The target was a universal stress protein from Rhodobacterales.

Target sequence: MSGIIICALDLDRTDHEKPVLRRALQLAQLDGARLDVMTVLPDFGSSMVGGYFPANFRENAQAKARAQLSKMVTETLGEEVDHEVRHVVATGRVYDEVIKAAKADTASLIVMGSHRPNLGDYVIGPNAAHVVRHAPCSVLVVRDTD

Starting minibinder sequence: SKKLETLVRILAAPGDYFREKGSEKYPPIEINGKKYLVKLEELTEEEREIAEEIIRFYDPEEFKGDPEYYDHLYRQVKRTLKFVLDMEQ

In silico complex, binder last:
């Protein structure tokens, strides 16, 4: 079945996300699915906070995040793959936005990292745990094996 | 500028709150060689109201007391603060 695979990436942990990206691409190619690479920016845009941010902060933050996503995909998978994948920048809480994107696109699979580097790989982090519990589709949590 | 200084304070204070609750023992936020350590009690009443709204938004009951979720929130605040400071250059 052709479909959509969402690879959710944490731009604060770029070195740890390379295996996540590689596995997501592998599965997208195997299934003939479109690969979307996604990251989530925090939402500090409440009325009390928004007036303190520089002009065009949200536009600039999204553009920078998109560039960082493209850089990570290019460095990990190459420029050709980067030109083929869809880049998605959402704003809000990570687990909420990942689940919302999966529902909106009727995604067949979410791929994301486990993020327990100081404790080894035997515990799944809170964002991944929430997504596994509530996602409308299969979730692959990629563990750090190195 | 005073507006930038206020923004830095209302972001740095939640950042320090999350850092203290996390498991990673992150040092105080350091961006471009400068350290930002702001406690919630140092804020004016108006600033503190804003900072506490940020904390309440990101500290849901589901993850209450999970140190690794606070580690995640710390990193998000630090990234946001760095981006704000870079934009003002």
């Amino acid at each position: 079945m052709s479909g959509i695979i969402i690879c959710a990436l944490d731009l604060d942990r770029t070195d740890h996300e390379k295996p996540v990206l590689r596995r997501a691409l592998q599965l997208a190619q195997l299934d003939g699915a479109r690969l979307d690479v996604m990251t989530v920016l925090p939402d500090f845009g409440s009325s009390m906070v928004g007036g303190y941010f520089p002009a065009n902060f949200r536009e600039n933050a999204q553009a920078k995040a998109r560039a960082q996503l493209s850089k990570m995909v290019t460095e990990t998978l190459g420029e050709e793959v980067d030109h083929e994948v869809r880049h998605v920048v959402a704003t809000g809480r990570v687990y909420d936005e990942v689940i919302k994107a999966a529902k909106a696109d009727t995604a067949s699979l979410i791929v994301m990292g486990s993020h327990r580097p100081n404790l080894g790989d035997y515990v799944i982090g809170p964002n991944a745990a929430h997504v596994v519990r509530h996602a409308p589709c299969s979730v692959l949590v990629v563990r750090d094996t190195d | 500028s005073k507006k930038l200084e206020t923004l830095v304070r209302i972001l740095a204070a939640p950042g320090d709150y999350f850092r203290e609750k996390g498991s990673e023992k992150y040092p105080p936020i350091e961006i471009n060689g400068k350290k930002y350590l702001v406690k919630l009690e140092e804020l004016t009443e108006e600033e503190r109201e804003i900072a506490e709204e940020i904390i309440r938004f990101y500290d849901p009951e589901e993850f209450k007391g999970d140190p690794e979720y606070y580690d995640h929130l710390y990193r998000q605040v630090k990234r946001t603060l760095k981006f704000v400071l870079d934009m003002e250059q």

Nothing was measured in the laboratory: all structures and all effects on binding are a model's predictions.

The first round changed the binder's glutamate 46 to proline, tyrosine 69 to phenylalanine and phenylalanine 83 to methionine. The combination was predicted to be neutral, and the starting sequence remained the working design. In helix 3, Phe69 still lay against the target's Tyr95 and Pro126, suggesting that the ring mattered more than its hydroxyl. Met83 kept target Phe57 and Ala61 but let go of Asn60 and Lys64, while position 46 had little contact to lose.

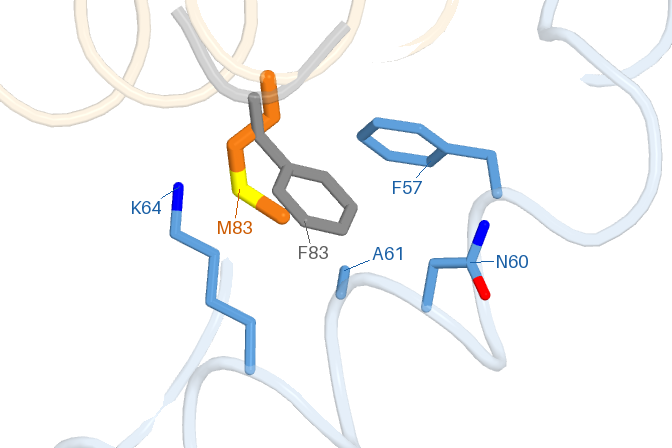
Phenylalanine 83 to methionine, with the old side chain gray, the new one orange and target Phe57, Asn60, Ala61 and Lys64 blue. The close-ups each come from a single predicted structure, whose polar contacts are dashed; a bond that most other predictions lack is treated as absent in the text.

With threonine 6 to isoleucine, valine 84 to tryptophan and methionine 87 to asparagine, predicted affinity decreased. In helix 3, bulky Trp84 reached target Phe44 instead of Phe57, and short, polar Asn87 gave up methionine's contacts with target Pro54, Phe57 and Asn60. Uncovering that largely nonpolar patch may have been costly. Ile6 stayed on target Tyr52, but the binder's nearby Lys3 lost its hydrogen bond to the backbone of target Gly51.

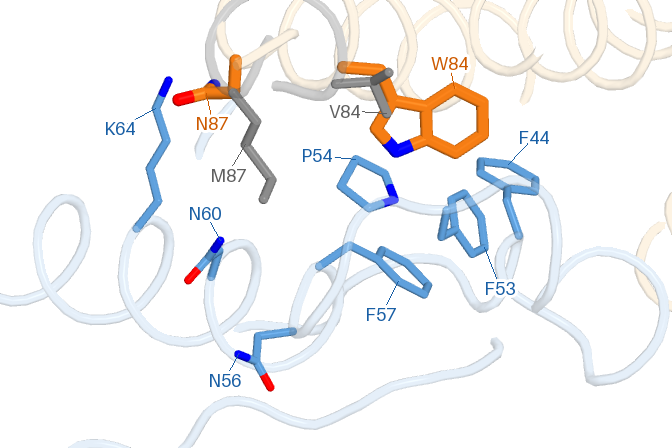
Valine 84 to tryptophan and methionine 87 to asparagine, near target Phe44, Phe53, Pro54 and Phe57.

The third round changed the binder's phenylalanine 57 to tyrosine, tyrosine 58 to methionine and phenylalanine 83 to leucine. The result was expected to be a much stronger binder and became the working design. Position 57 in helix 2 had only grazed the target; as tyrosine it settled against target Asp43, Phe44, Gly45 and Arg93, with a backbone hydrogen bond to Arg93. Met58 kept only Phe44 of its former partners, and Leu83 retained target Phe57, Ala61 and Lys64. A flexible methionine may have let the neighboring ring seat itself, although no edit was tested alone.

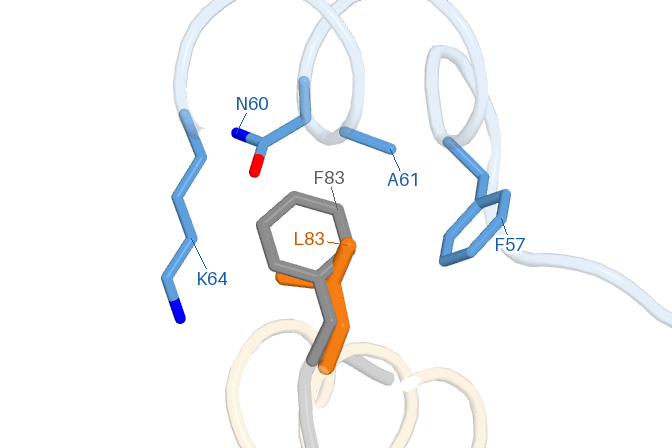
Phenylalanine 83 to leucine, beside target Phe57, Asn60, Ala61 and Lys64.

Next came glutamate 53 to arginine, glutamate 68 to aspartate and tyrosine 69 to phenylalanine, which together were predicted to be severely damaging. The model could not place this binder reliably. In the working design, Glu53 of helix 2 had hydrogen-bonded to target Ser46, and Glu68 had touched target Arg116, Pro117 and Pro126. Since Phe69 had been tolerated earlier, suspicion fell on the charge reversal or the shortened acid.

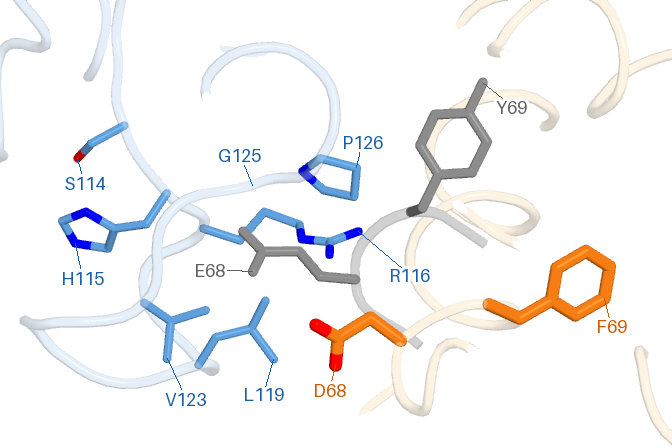
Glutamate 68 to aspartate and tyrosine 69 to phenylalanine, near target Arg116, Leu119 and Pro126.

Predicted affinity fell sharply with isoleucine 29 to leucine, histidine 72 to glutamate and glutamine 76 to arginine. The contacts did not readily explain it. Loop position 29 stayed clear of the target, Glu72 preserved a hydrogen bond to target Asn127, and Arg76 added bonds to the backbone of target Val40, Leu41 and Gly92. Confining a charge beside target Pro42 and Val94 may have cost more than those bonds repaid.

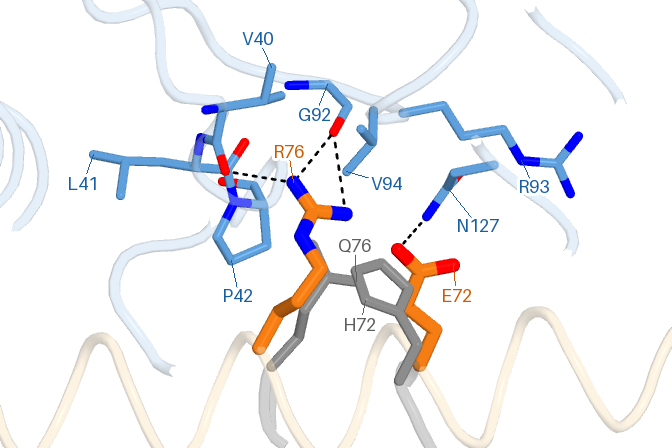
Glutamine 76 to arginine and histidine 72 to glutamate, with target Val40, Leu41, Pro42, Gly92 and Asn127.

The sixth round, phenylalanine 63 to threonine, glutamine 76 to tryptophan and aspartate 86 to glutamate, gave what was expected to be a weaker binder. The loop's Phe63 had spanned target Tyr95, Pro126 and His130, whereas threonine reached only Pro126. The binder's hydrogen bonds to His130 and Asn127 also disappeared. Trp76 gained target Leu41 and Glu86 formed a salt bridge with target Lys64, apparently too little to compensate.

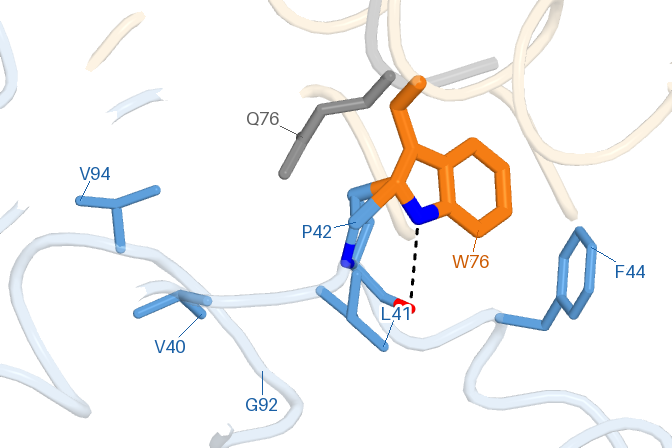
Glutamine 76 to tryptophan, near target Leu41, Pro42, Phe44 and Val94.

Changing the binder's leucine 11 to histidine, valine 77 to threonine and valine 84 to alanine was predicted to be strongly deleterious. His11 in helix 1 kept target Phe53 but lost Phe44, Thr77 lost a marginal contact with Phe44, and Ala84 no longer reached target Pro54. The binder's Tyr57 also slipped off Phe44. Smaller or more polar side chains probably covered these exposed rings poorly.

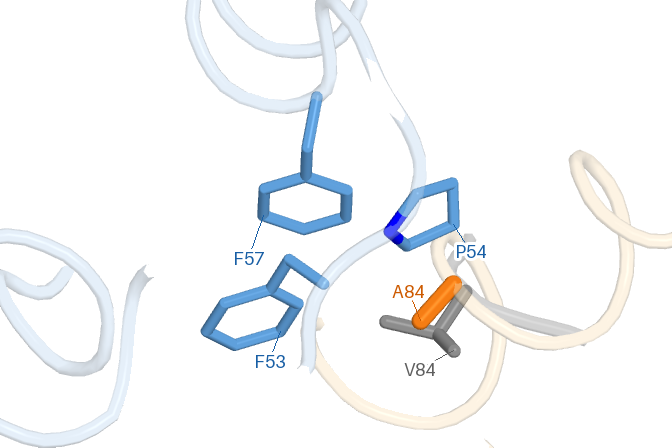
Valine 84 to alanine, beside target Phe53, Pro54 and Phe57.

Leucine 7 to phenylalanine, isoleucine 54 to leucine and glutamate 62 to aspartate brought a large decrease in predicted affinity, with no trustworthy model of the complex. Leu7 had rested against target Tyr52 and Phe53, and Ile54 against Phe44. Glu62 had hydrogen-bonded to target His130 and paired with Arg133. The edits were chemically conservative, so altered shape or reach was a plausible cause.

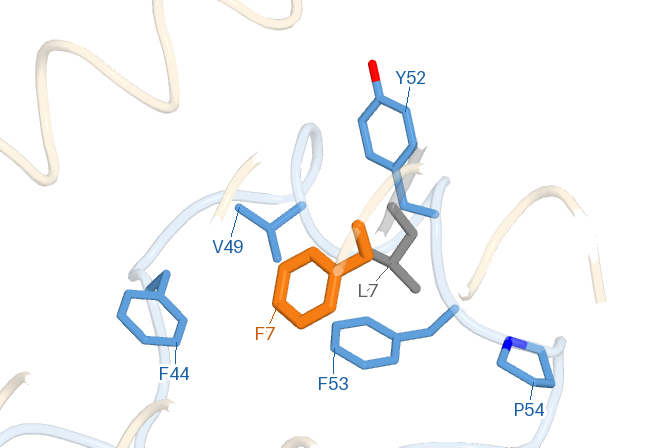
Leucine 7 to phenylalanine, among target Phe44, Val49, Tyr52 and Phe53.

The ninth round combined glutamate 46 to serine, tyrosine 69 to valine and arginine 79 to isoleucine, and was predicted to be damaging. Val69 kept target Pro126 but lost Tyr95, which both aromatic residues had reached. Ile79 in helix 3 still touched target Asp12 but could not form arginine's salt bridge. Either loss could have contributed, while Ser46 remained away from the interface.

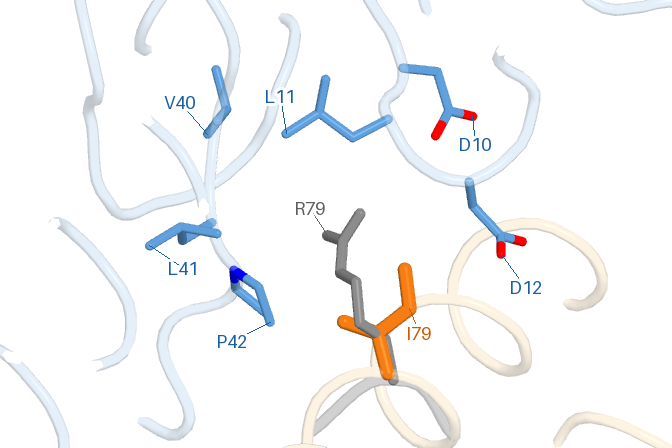
Arginine 79 to isoleucine, near target Asp10, Leu11 and Asp12.

A much weaker binder was expected from glutamate 46 to methionine, isoleucine 50 to threonine and methionine 58 to phenylalanine, all in helix 2. Its position on the target was uncertain. Ile50 had met target Met48 and Val49, nonpolar partners less suited to threonine. A rigid ring in place of Met58, which lay against target Phe44, might also have crowded the binder's Tyr57.

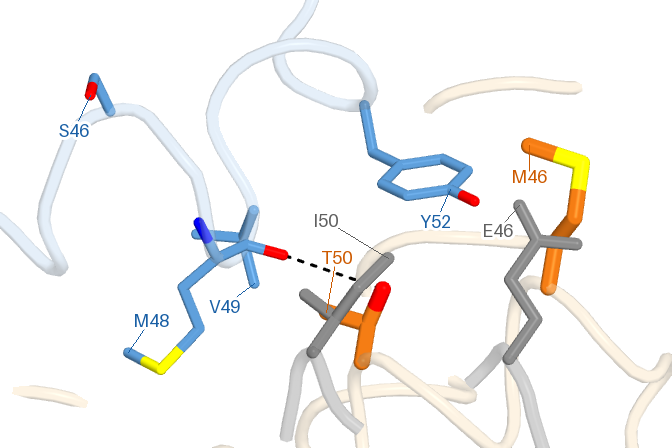
Isoleucine 50 to threonine and glutamate 46 to methionine, near target Met48, Val49 and Tyr52.

The binder's leucine 11 to aspartate, tyrosine 69 to glutamine and arginine 79 to lysine were together predicted to be highly deleterious. No dependable complex emerged. Lysine preserved the charge that had paired with target Asp12, but aspartate put a charge where leucine had met target Phe44 and Phe53, and glutamine removed the ring facing target Tyr95. Those last two edits seemed the likelier liabilities.

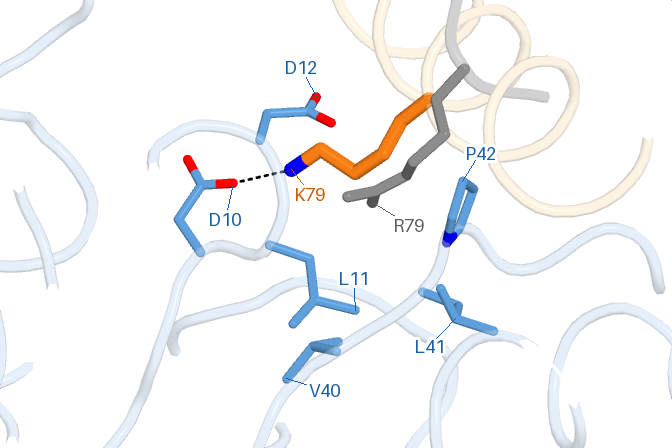
Arginine 79 to lysine, near target Asp10, Leu11 and Asp12.

In the twelfth round, lysine 3 to valine, tyrosine 57 to histidine and glutamate 62 to histidine lowered predicted affinity greatly and left the binding arrangement unresolved. Valine could not supply lysine's side-chain hydrogen bond to target Gly51. Histidine's smaller ring may have filled the site along target Asp43 to Gly45 less well, and position 62 lost the acid that had faced target Arg133.

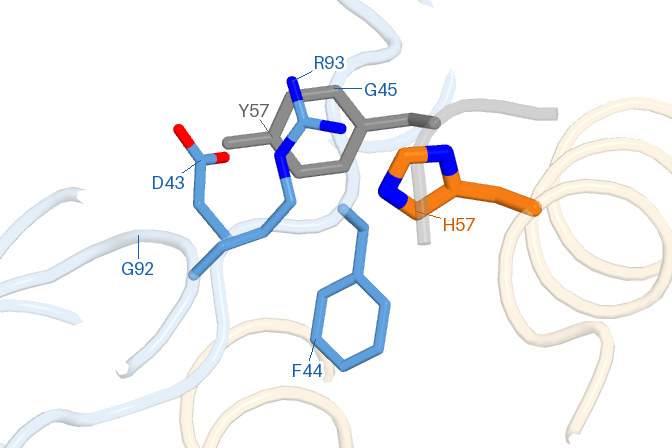
Tyrosine 57 to histidine, laid onto the earlier design's pose, with target Asp43, Phe44, Gly45 and Arg93.

Threonine 6 to valine, glutamate 62 to leucine and threonine 80 to phenylalanine were predicted to be very damaging, again without a reliable placement. Thr6 had touched target Tyr52, and Leu62 lacked glutamate's polar group. Thr80 in helix 3 had nestled among target Phe44, Phe53 and Phe57, where there may have been no room for another ring.

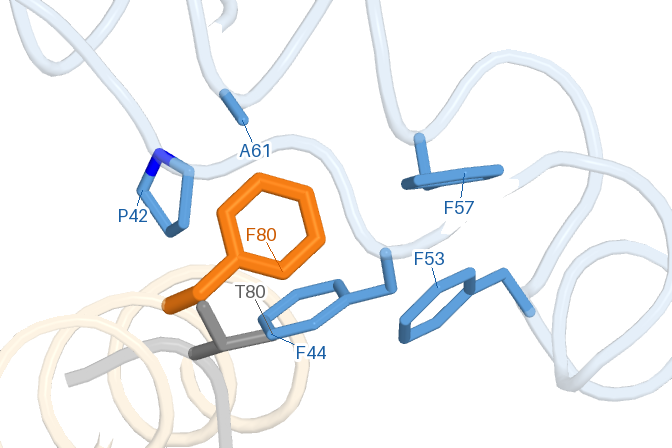
Threonine 80 to phenylalanine, among target Phe44, Phe53 and Phe57.

Predicted affinity dropped steeply after glutamate 46 to serine, isoleucine 54 to valine and arginine 79 to valine. Ser46 again made no lasting contact. The shorter Val54 merely brushed target Phe44, and Val79 gave up the salt bridge to target Asp12. New hydrogen bonds to target Gly92 and Tyr95 seemingly could not offset these losses.

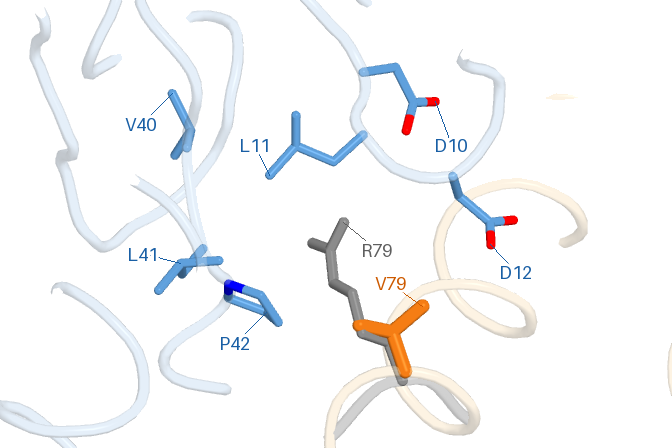
Arginine 79 to valine, near target Asp10, Leu11 and Asp12.

The fifteenth round changed leucine 7 to phenylalanine, proline 60 to leucine and glutamate 68 to isoleucine, yielding what was expected to be a far weaker binder. Phe7 kept target Tyr52 and Phe53, and Leu60 made firmer contact with target Arg93 and Tyr95. Ile68, however, lost target Arg116 and Pro117. Removing an acid beside that arginine, or a loop-stiffening proline, could have hurt, though the contacts left the size of the drop unexplained.

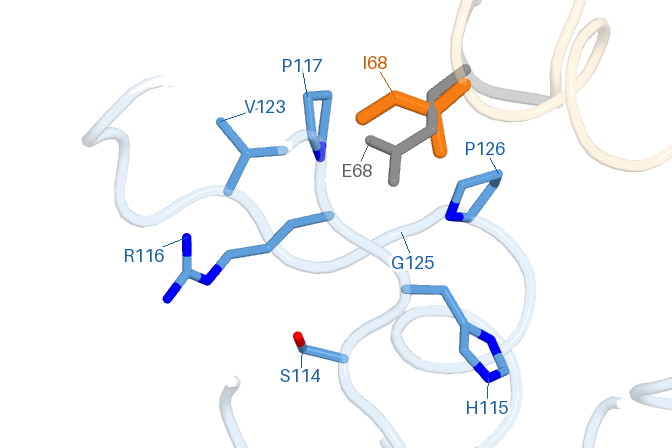
Glutamate 68 to isoleucine, near target Arg116, Pro117 and Pro126.

Glutamate 49 to alanine, glutamate 62 to tyrosine and glutamate 68 to aspartate were predicted to be advantageous, and all were carried into the working design. Asp68 formed a salt bridge with target Arg116, which glutamate had only touched. Tyr62 lay against target His130, giving up the hydrogen bond and the Arg133 salt bridge, so neither appeared essential. Position 49 stayed out of contact. The credit could not be divided, but Asp68's presence here pointed toward Arg53 as the trouble in the fourth round.

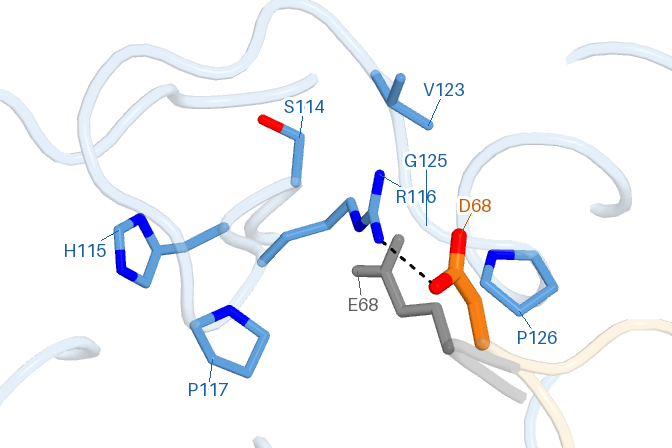
Glutamate 68 to aspartate, near target Arg116, Pro117 and Pro126.

This last working design was the best overall, expected to be a much stronger binder than the start, with a confidently modelled interface. It carried Ala49, Tyr57, Met58, Tyr62, Asp68 and Leu83.

Final sequence: SKKLETLVRILAAPGDYFREKGSEKYPPIEINGKKYLVKLEELTEEERAIAEEIIRYMDPEYFKGDPDYYDHLYRQVKRTLKLVLDMEQ

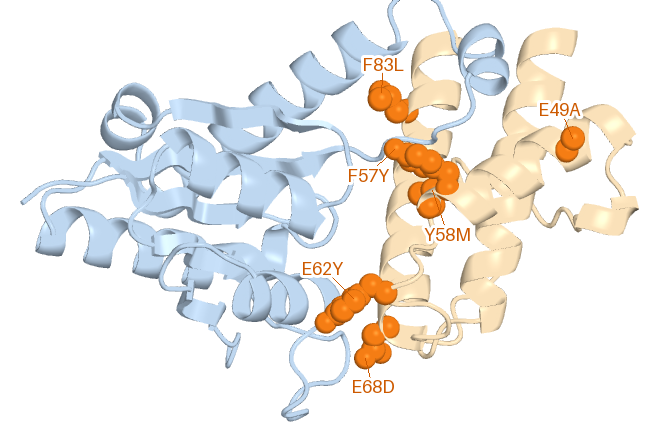
The final complex, with the target pale blue, the binder pale orange and the side chains that differ from the start as orange spheres.

The predictions favored close nonpolar cover of the target's Phe44, Val49, Tyr52, Phe53 and Phe57, supplied by the binder's Leu7, Leu11, Ile50, Ile54, Met58, Leu83, Val84 and Met87 around a compact Thr80. They also favored tyrosine at binder position 57 against target Asp43 to Gly45, and aromatic rings at 62, 63 and 69 over target Tyr95, Pro126 and His130. At the edges, the preferred binder had Asp68 for target Arg116, Arg79 for target Asp12 and His72 for target Asn127. Because edits always came in groups, the cautions were inferences: avoid polar or shrunken side chains against the target's rings, and extra bulk at binder positions 7, 76, 80 and 84.